# Substitutions in a minibinder against an HTH-type transcriptional regulator

Target, an HTH-type transcriptional regulator from Eubacteriales: MNNLKELRTERNLKQKDVALKVGITTSYYGMIESGTRVPSLAIAIKLSKCFGVSIEKIFLNTNTTRCCLKERS

Starting binder, 90 residues: GARRLRRQIRRLIRINRNIRKFMRQVEAVLNGGPPQEPDEAEEPAEPEPPAAEQAEIRRQAGKFYRKLKRQYRQNEREIKRLRKLLKKAQ

The two are predicted to dock like this:
């Protein structure tokens, strides 16, 4: 799983805007975002630079099951 | 319950399939040969990056591969742990 949808929507970007920045088709970016395709490492690095987030934070969701945090009063 | 444990096991298996696909892509970069076998679903090739950028890509490939491998092993351990819990719940 990846966090591309959240990162993109937080920045109010369309899929075509991100695809243009990294130099791929909008259709190909959509497949990457949905998890249908795995990008090349070069594209993964460009996505990392585009969002300012490390590759592992985008593509390795290591915090998926952290339960959690009860808020402290 | 047992239903949540089965669902979580399936999610981890799916995550590890994607990690393995990513590891194969990174292995191709690390092995120094671009084996461009033209698959029928191949997208147009992107322009080759400059040499300094290629060196950075290879350095990040090594780091990323180790993190992928570590995450894969952690997920396998979690699957084994969840399967033991599932056996006790049945």

The binder began as two helices joined by a long loop. In helix 1, Phe22 lay against target Val38, Pro39, Ala44 and Phe59. In helix 2, Phe64 covered target Leu41, Ile55, Glu56 and Leu60, while the loop reached target Tyr28, Arg37 and Lys46.

All structures and binding effects here were computed, not measured. Each mutant was compared with the parent, the best design up to that point.

## I15F + I57V + K63R

With I15F + I57V + K63R, the binder likely ranked above the parent. Where Ile15 had made no steady contact, Phe15 packed on target Met1 and Leu60. In helix 2, Val57 kept target Leu41 and Ile45 and added Ala42, while Arg63 formed a new salt bridge with target Glu56. Binder Asn18 also gained a hydrogen bond to the target's Gly35 backbone. Any of these could have helped, and the mutant became the parent.

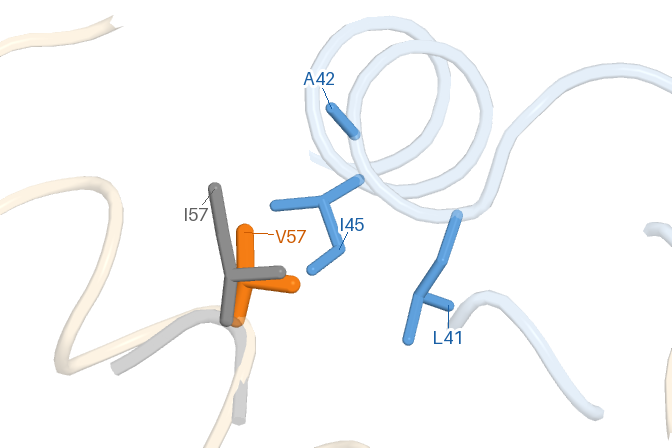
I57V beside target Leu41, Ala42 and Ile45, with the old side chain gray, the new one orange and target residues blue. In every panel, a dashed line is a polar contact in that particular model; a bond that most other predictions lack is treated as absent in the text.

## R4M + R11Y + A45L

For R4M + R11Y + A45L, the predicted verdict on binding was neutral. Tyr11 in helix 1 gained packing on target Met1 and Thr64 and a hydrogen bond to Thr62, while binder positions 4 and 45 still lacked steady contacts. Why the additions brought no benefit was unclear. The parent stayed.

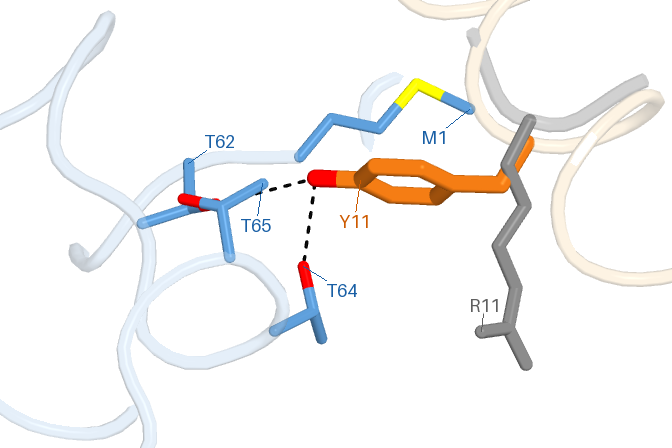
R11Y with target Met1, Thr62, Thr64 and Thr65.

## F15R + P38A + R63K

F15R + P38A + R63K left the modelled binder less sticky toward the target. Arg15 traded hydrophobic packing for a hydrogen bond to target Thr62, Lys63 lost the bridge to target Glu56, and Ala38 gave up faint loop contacts. Binder Asn18 lost its hydrogen bond too. A new salt bridge from binder Glu53 to target Lys46 apparently could not compensate.

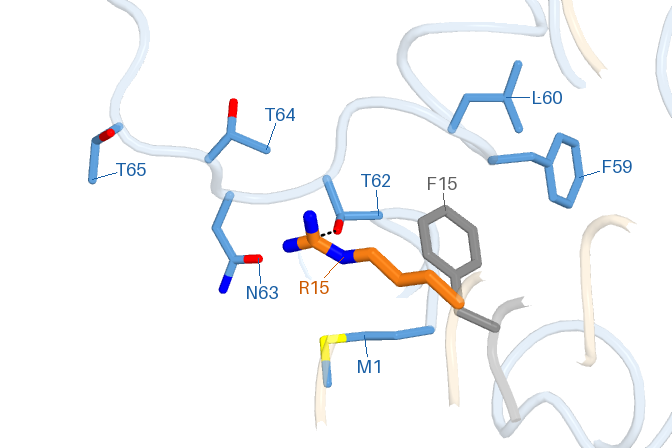
F15R with target Met1, Leu60 and Thr62.

## F15T + V26Q + E43D

The predicted interface for F15T + V26Q + E43D was far worse than the parent's. Small, polar Thr15 only grazed target Met1, and in a shifted pose binder Ile19 left target Leu60. Gln26 packed on target Leu41, and Asp43 engaged target Tyr28 and Arg37, but losing cover over Leu60 may have mattered more.

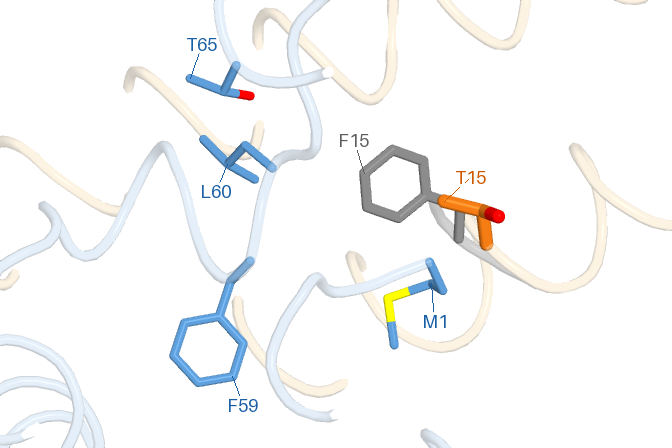
F15T with target Met1, Phe59, Leu60 and Thr65.

## I19L + K21I + F64M

In the I19L + K21I + F64M mutant, binding was expected to be far weaker. No reliable pose emerged. In the parent, Ile19 had touched target Leu60, Lys21 had touched target Val38, and Phe64 had filled the patch between target Leu41 and Leu60. Flexible methionine may have replaced that flat ring poorly, though its effect was not isolated.

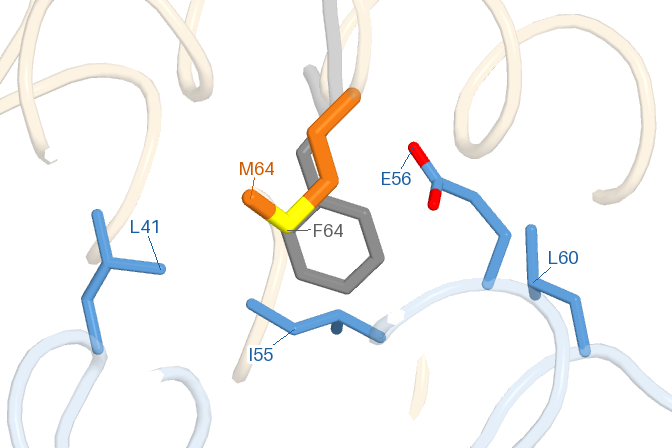
F64M with target Leu41, Ile55, Glu56 and Leu60.

## Q25Y + P44V + K67R

Q25Y + P44V + K67R hurt predicted binding. Gln25 in helix 1 had hydrogen-bonded to the backbone of target Pro39 and Leu41, whereas Tyr25 merely packed on Pro39, a plausible cost of losing the amide. Val44 lay on target Tyr28, where proline had met Gly23 and Ile24, and Arg67 stayed on target Glu56. New hydrogen bonds from binder Glu46 did not rescue the mutant.

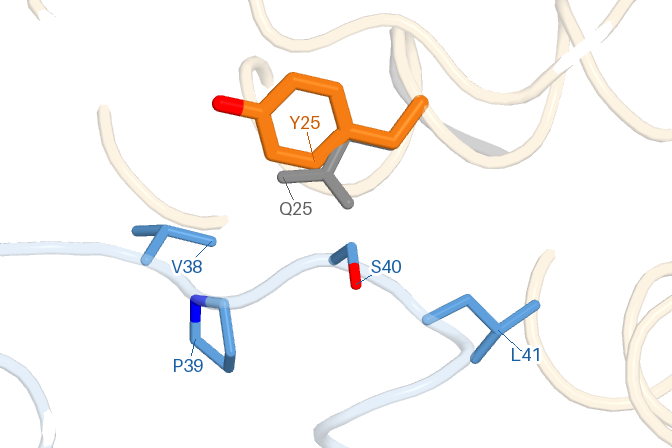
Q25Y with target Val38, Pro39, Ser40 and Leu41.

## K21E + E37I + E42I

With K21E + E37I + E42I, the binder likely ranked alongside the parent, which was retained. Glu21 packed on target Val38 as lysine had, suggesting that charge mattered little there. The loop isoleucines lost a light touch on target Ser40 and packing on Tyr28, so those contacts seemed dispensable.

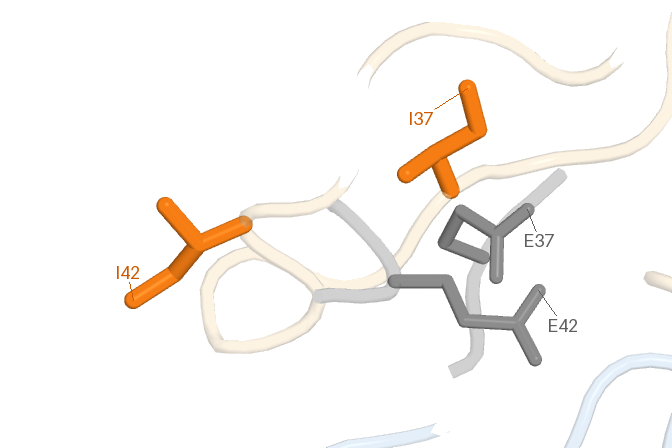
E42I and E37I, with the old binder laid onto the new pose and no target residue close enough to draw.

## F15L + K21I + E53Y

For F15L + K21I + E53Y, the computed verdict was strongly unfavorable. Leu15 held target Met1 but no longer reached Leu60, and Ile21 stayed on target Val38. Tyr53 in helix 2 packed on target Ile45 and Lys46 and hydrogen-bonded to the backbone of Ala42, which binder Val57 stopped touching. Losing the Phe15 ring may have contributed, but the contacts did not explain so large a drop.

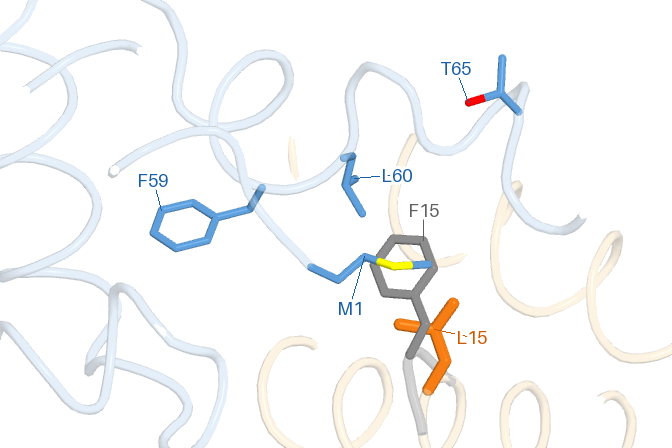
F15L with target Met1, Phe59, Leu60 and Thr65.

## F15V + E42D + Q71R

F15V + E42D + Q71R made the binder less sticky in the prediction. Val15 scarcely reached target Met1, and Asp42 left target Tyr28. Arg71 in helix 2 kept its packing on target Leu60 and added hydrogen bonds to that residue's backbone and to Thr62. Again, polar gains seemed not to repay lost hydrophobic contact.

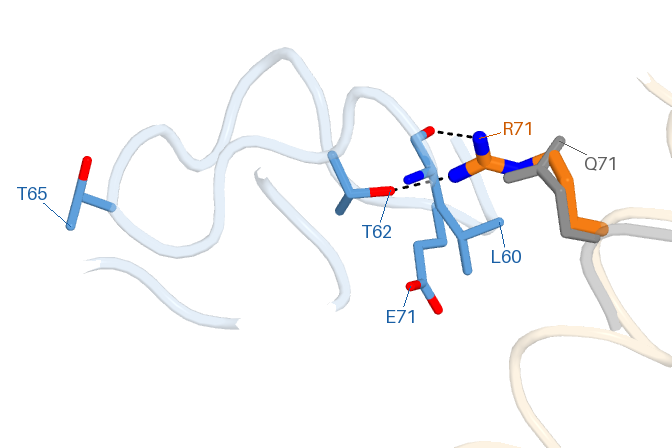
Q71R with target Leu60, Thr62, Thr65 and Glu71.

## F15H + F22W + E42G

The interface of F15H + F22W + E42G was likely worse than the parent's. His15 turned from target Met1 and Leu60 to Thr64, and Gly42 lost target Tyr28. Trp22 kept the same partners as phenylalanine, but binder Asn18 and Lys21 both left target Val38, and Asn18 lost its hydrogen bond. The larger ring may have crowded these neighbors.

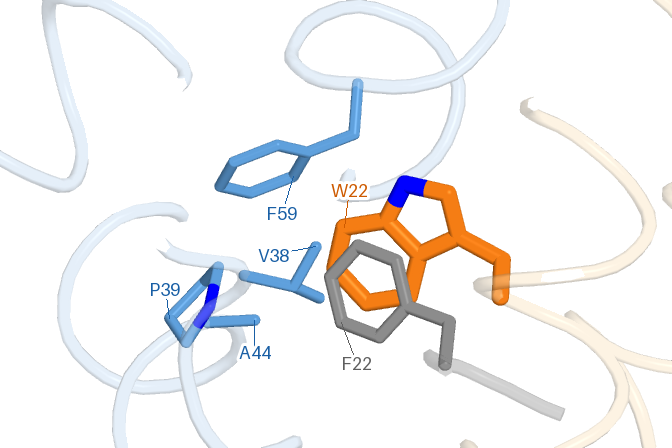
F22W with target Val38, Pro39, Ala44 and Phe59.

## F22L + E40D + L68P

In the F22L + E40D + L68P mutant, predicted binding was far weaker. The binder could not be placed with confidence. Leu22 removed a central aromatic ring, and Pro68 put a helix breaker where leucine had packed on target Leu60. Either seemed a likelier cause than shortening Glu40, which had only brushed target Arg37.

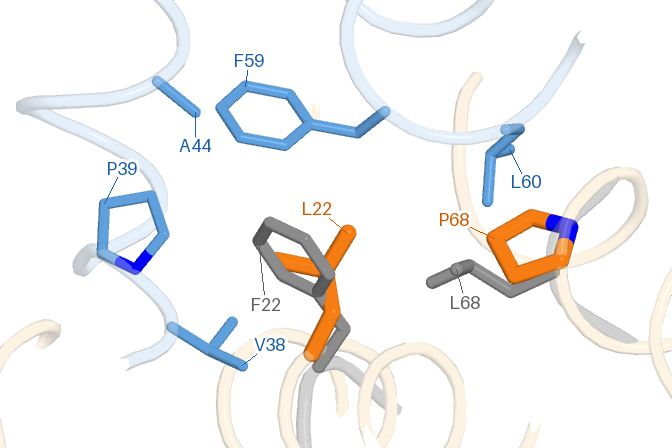
F22L and L68P with target Val38, Pro39, Ala44, Phe59 and Leu60.

## P38D + A61L + L68W

P38D + A61L + L68W badly hurt computed binding. The binder took a different pose, with Leu61 on target Ile55 and Phe59, Trp68 on target Leu60, and Asp38 without a steady partner. Ala61 had only grazed target Leu41, so added bulk on this face of helix 2 may have prevented the original fit.

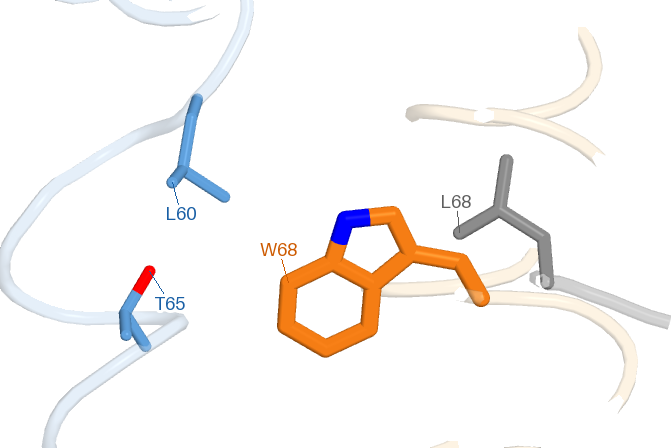
L68W with target Leu60 and Thr65, the old binder laid onto the new pose.

## V26A + D39E + A45L

With V26A + D39E + A45L, the binder likely ranked above the parent. The pose shifted, and Leu45 in the loop packed on target Tyr28, while binder Glu46 hydrogen-bonded to it. Ala26 touched target Leu41 as lightly as valine had, but binder Phe22 and Gln25 now packed there. Glu39 had no steady contact. Since Leu45 had found no partner earlier, the smaller Ala26 may have allowed this seating. All three substitutions were carried forward.

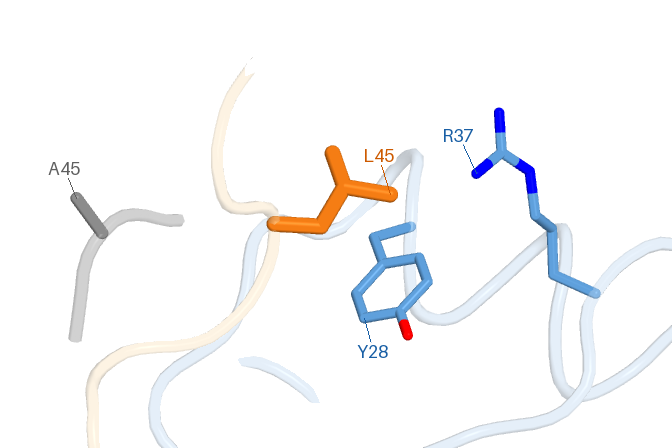
A45L with target Tyr28 and Arg37, the old binder laid onto the new pose.

## R11Y + E48P + P50T

For R11Y + E48P + P50T, the predicted verdict was favorable. Arg11 had only brushed target Met1, whereas Tyr11 packed on it and hydrogen-bonded to its backbone. Pro48 and Thr50 made no steady contacts, though binder Glu53 nearby gained packing on target Lys46. R11Y had appeared in a neutral mutant, so the gain may have depended on the shifted pose or the loop substitutions. This became the parent.

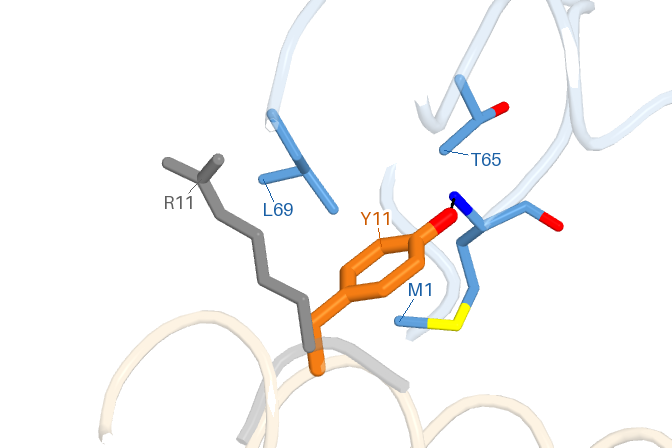
R11Y with target Met1, Thr65 and Leu69.

## Q60I + K67S + E76Q

Q60I + K67S + E76Q left the modelled binder about as sticky as before. Ile60 kept target Ile45 and added Ile55, while short Ser67 largely let go of target Glu56. Position 76 stayed clear of the target. Gain and loss may have cancelled, and the parent stood.

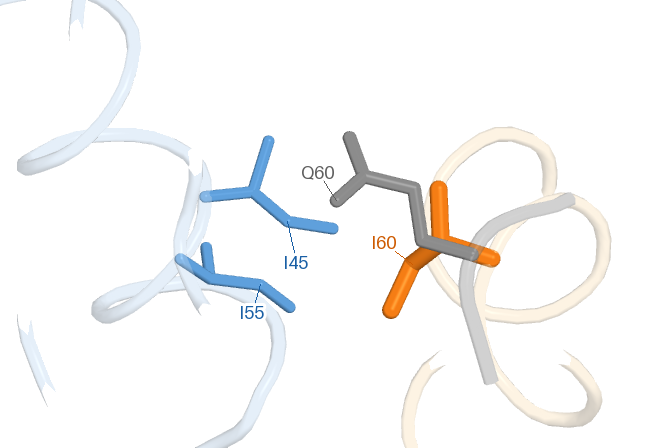
Q60I with target Ile45 and Ile55.

## E53R + F64L + K67M

The predicted interface for E53R + F64L + K67M was far worse. No dependable pose was found. Arg53 put a positive charge where glutamate had paired with target Lys46, Leu64 removed the central ring, and Met67 removed a positive charge beside target Glu56. Since Ser67 had been tolerated, the first two were the stronger suspects.

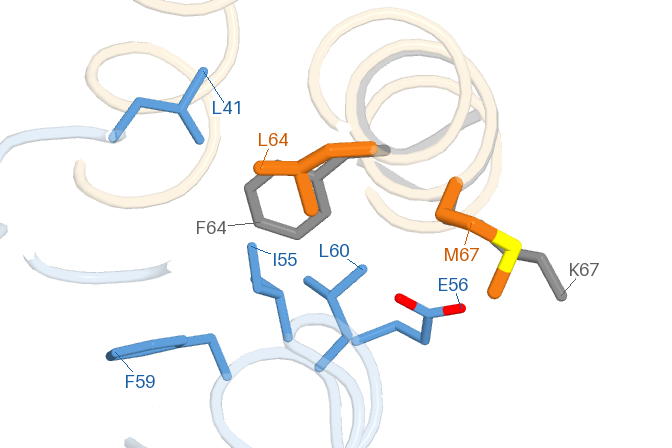
F64L and K67M with target Leu41, Ile55, Glu56, Phe59 and Leu60.

## E46I + V57W + N75Y

In the E46I + V57W + N75Y mutant, binding was expected to be far weaker. Glu46 had hydrogen-bonded to target Tyr28 and Ser40, which nonpolar Ile46 could not do. Bulky Trp57 kept target Ala42 and Ile45 but lost Leu41, as did binder Phe22 and Gln25. Tyr11 lost its hydrogen bond, and Tyr75 made no steady contact. A released loop and a crowded helix could both have contributed.

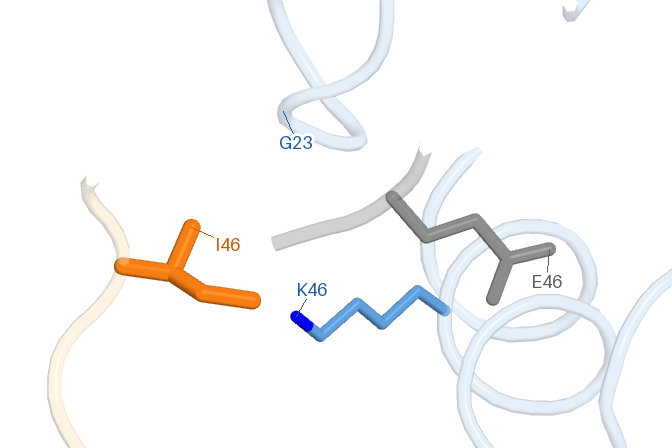
E46I with target Gly23 and Lys46, the old binder laid onto the new pose.

## The resulting design

The best design overall carried R11Y + I15F + V26A + D39E + A45L + E48P + P50T + I57V + K63R. Its predicted binding was far better than the start's, with a confidently modelled interface.

Final binder: GARRLRRQIRYLIRFNRNIRKFMRQAEAVLNGGPPQEPEEAEEPLEPPPTAAEQAEVRRQAGRFYRKLKRQYRQNEREIKRLRKLLKKAQ

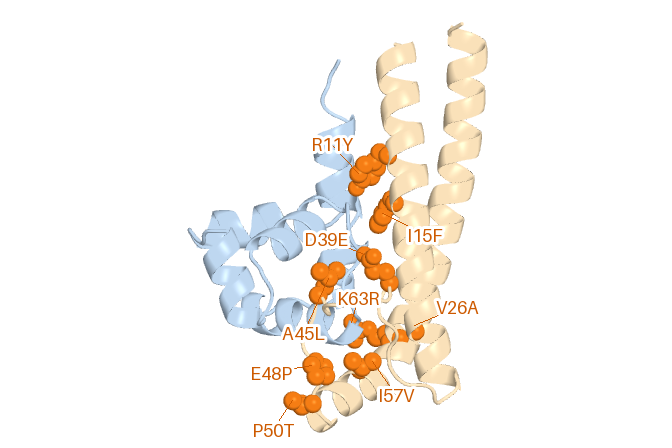
The whole final complex, with the target pale blue, the binder pale orange and side chains that differ from the start as orange spheres.

## What the target wanted

Because substitutions came in groups, single-position preferences remained inferences. The predictions favored three binder phenylalanines: Phe15 across target Met1 and Leu60, Phe22 on target Val38, Pro39, Leu41 and Phe59, and Phe64 over target Leu41, Ile55, Glu56 and Leu60. Every mutant that replaced one fared worse. Binder Ile19 and Leu68 added hydrophobic cover on target Leu60, with compact Ala26 and Val57 near target Leu41.

Around this core, the predictions favored matched polar groups: binder Gln25 and Asn18 on the target backbone, Glu46 on target Tyr28 and Ser40, Glu53 opposite target Lys46, and Arg63 opposite target Glu56. Binder Tyr11 and Leu45 supplied edge packing in the final pose.

The predictions argued against extra bulk at binder positions 57, 61 and 68, proline within helix 2, and trading hydrophobic packing for peripheral hydrogen bonds.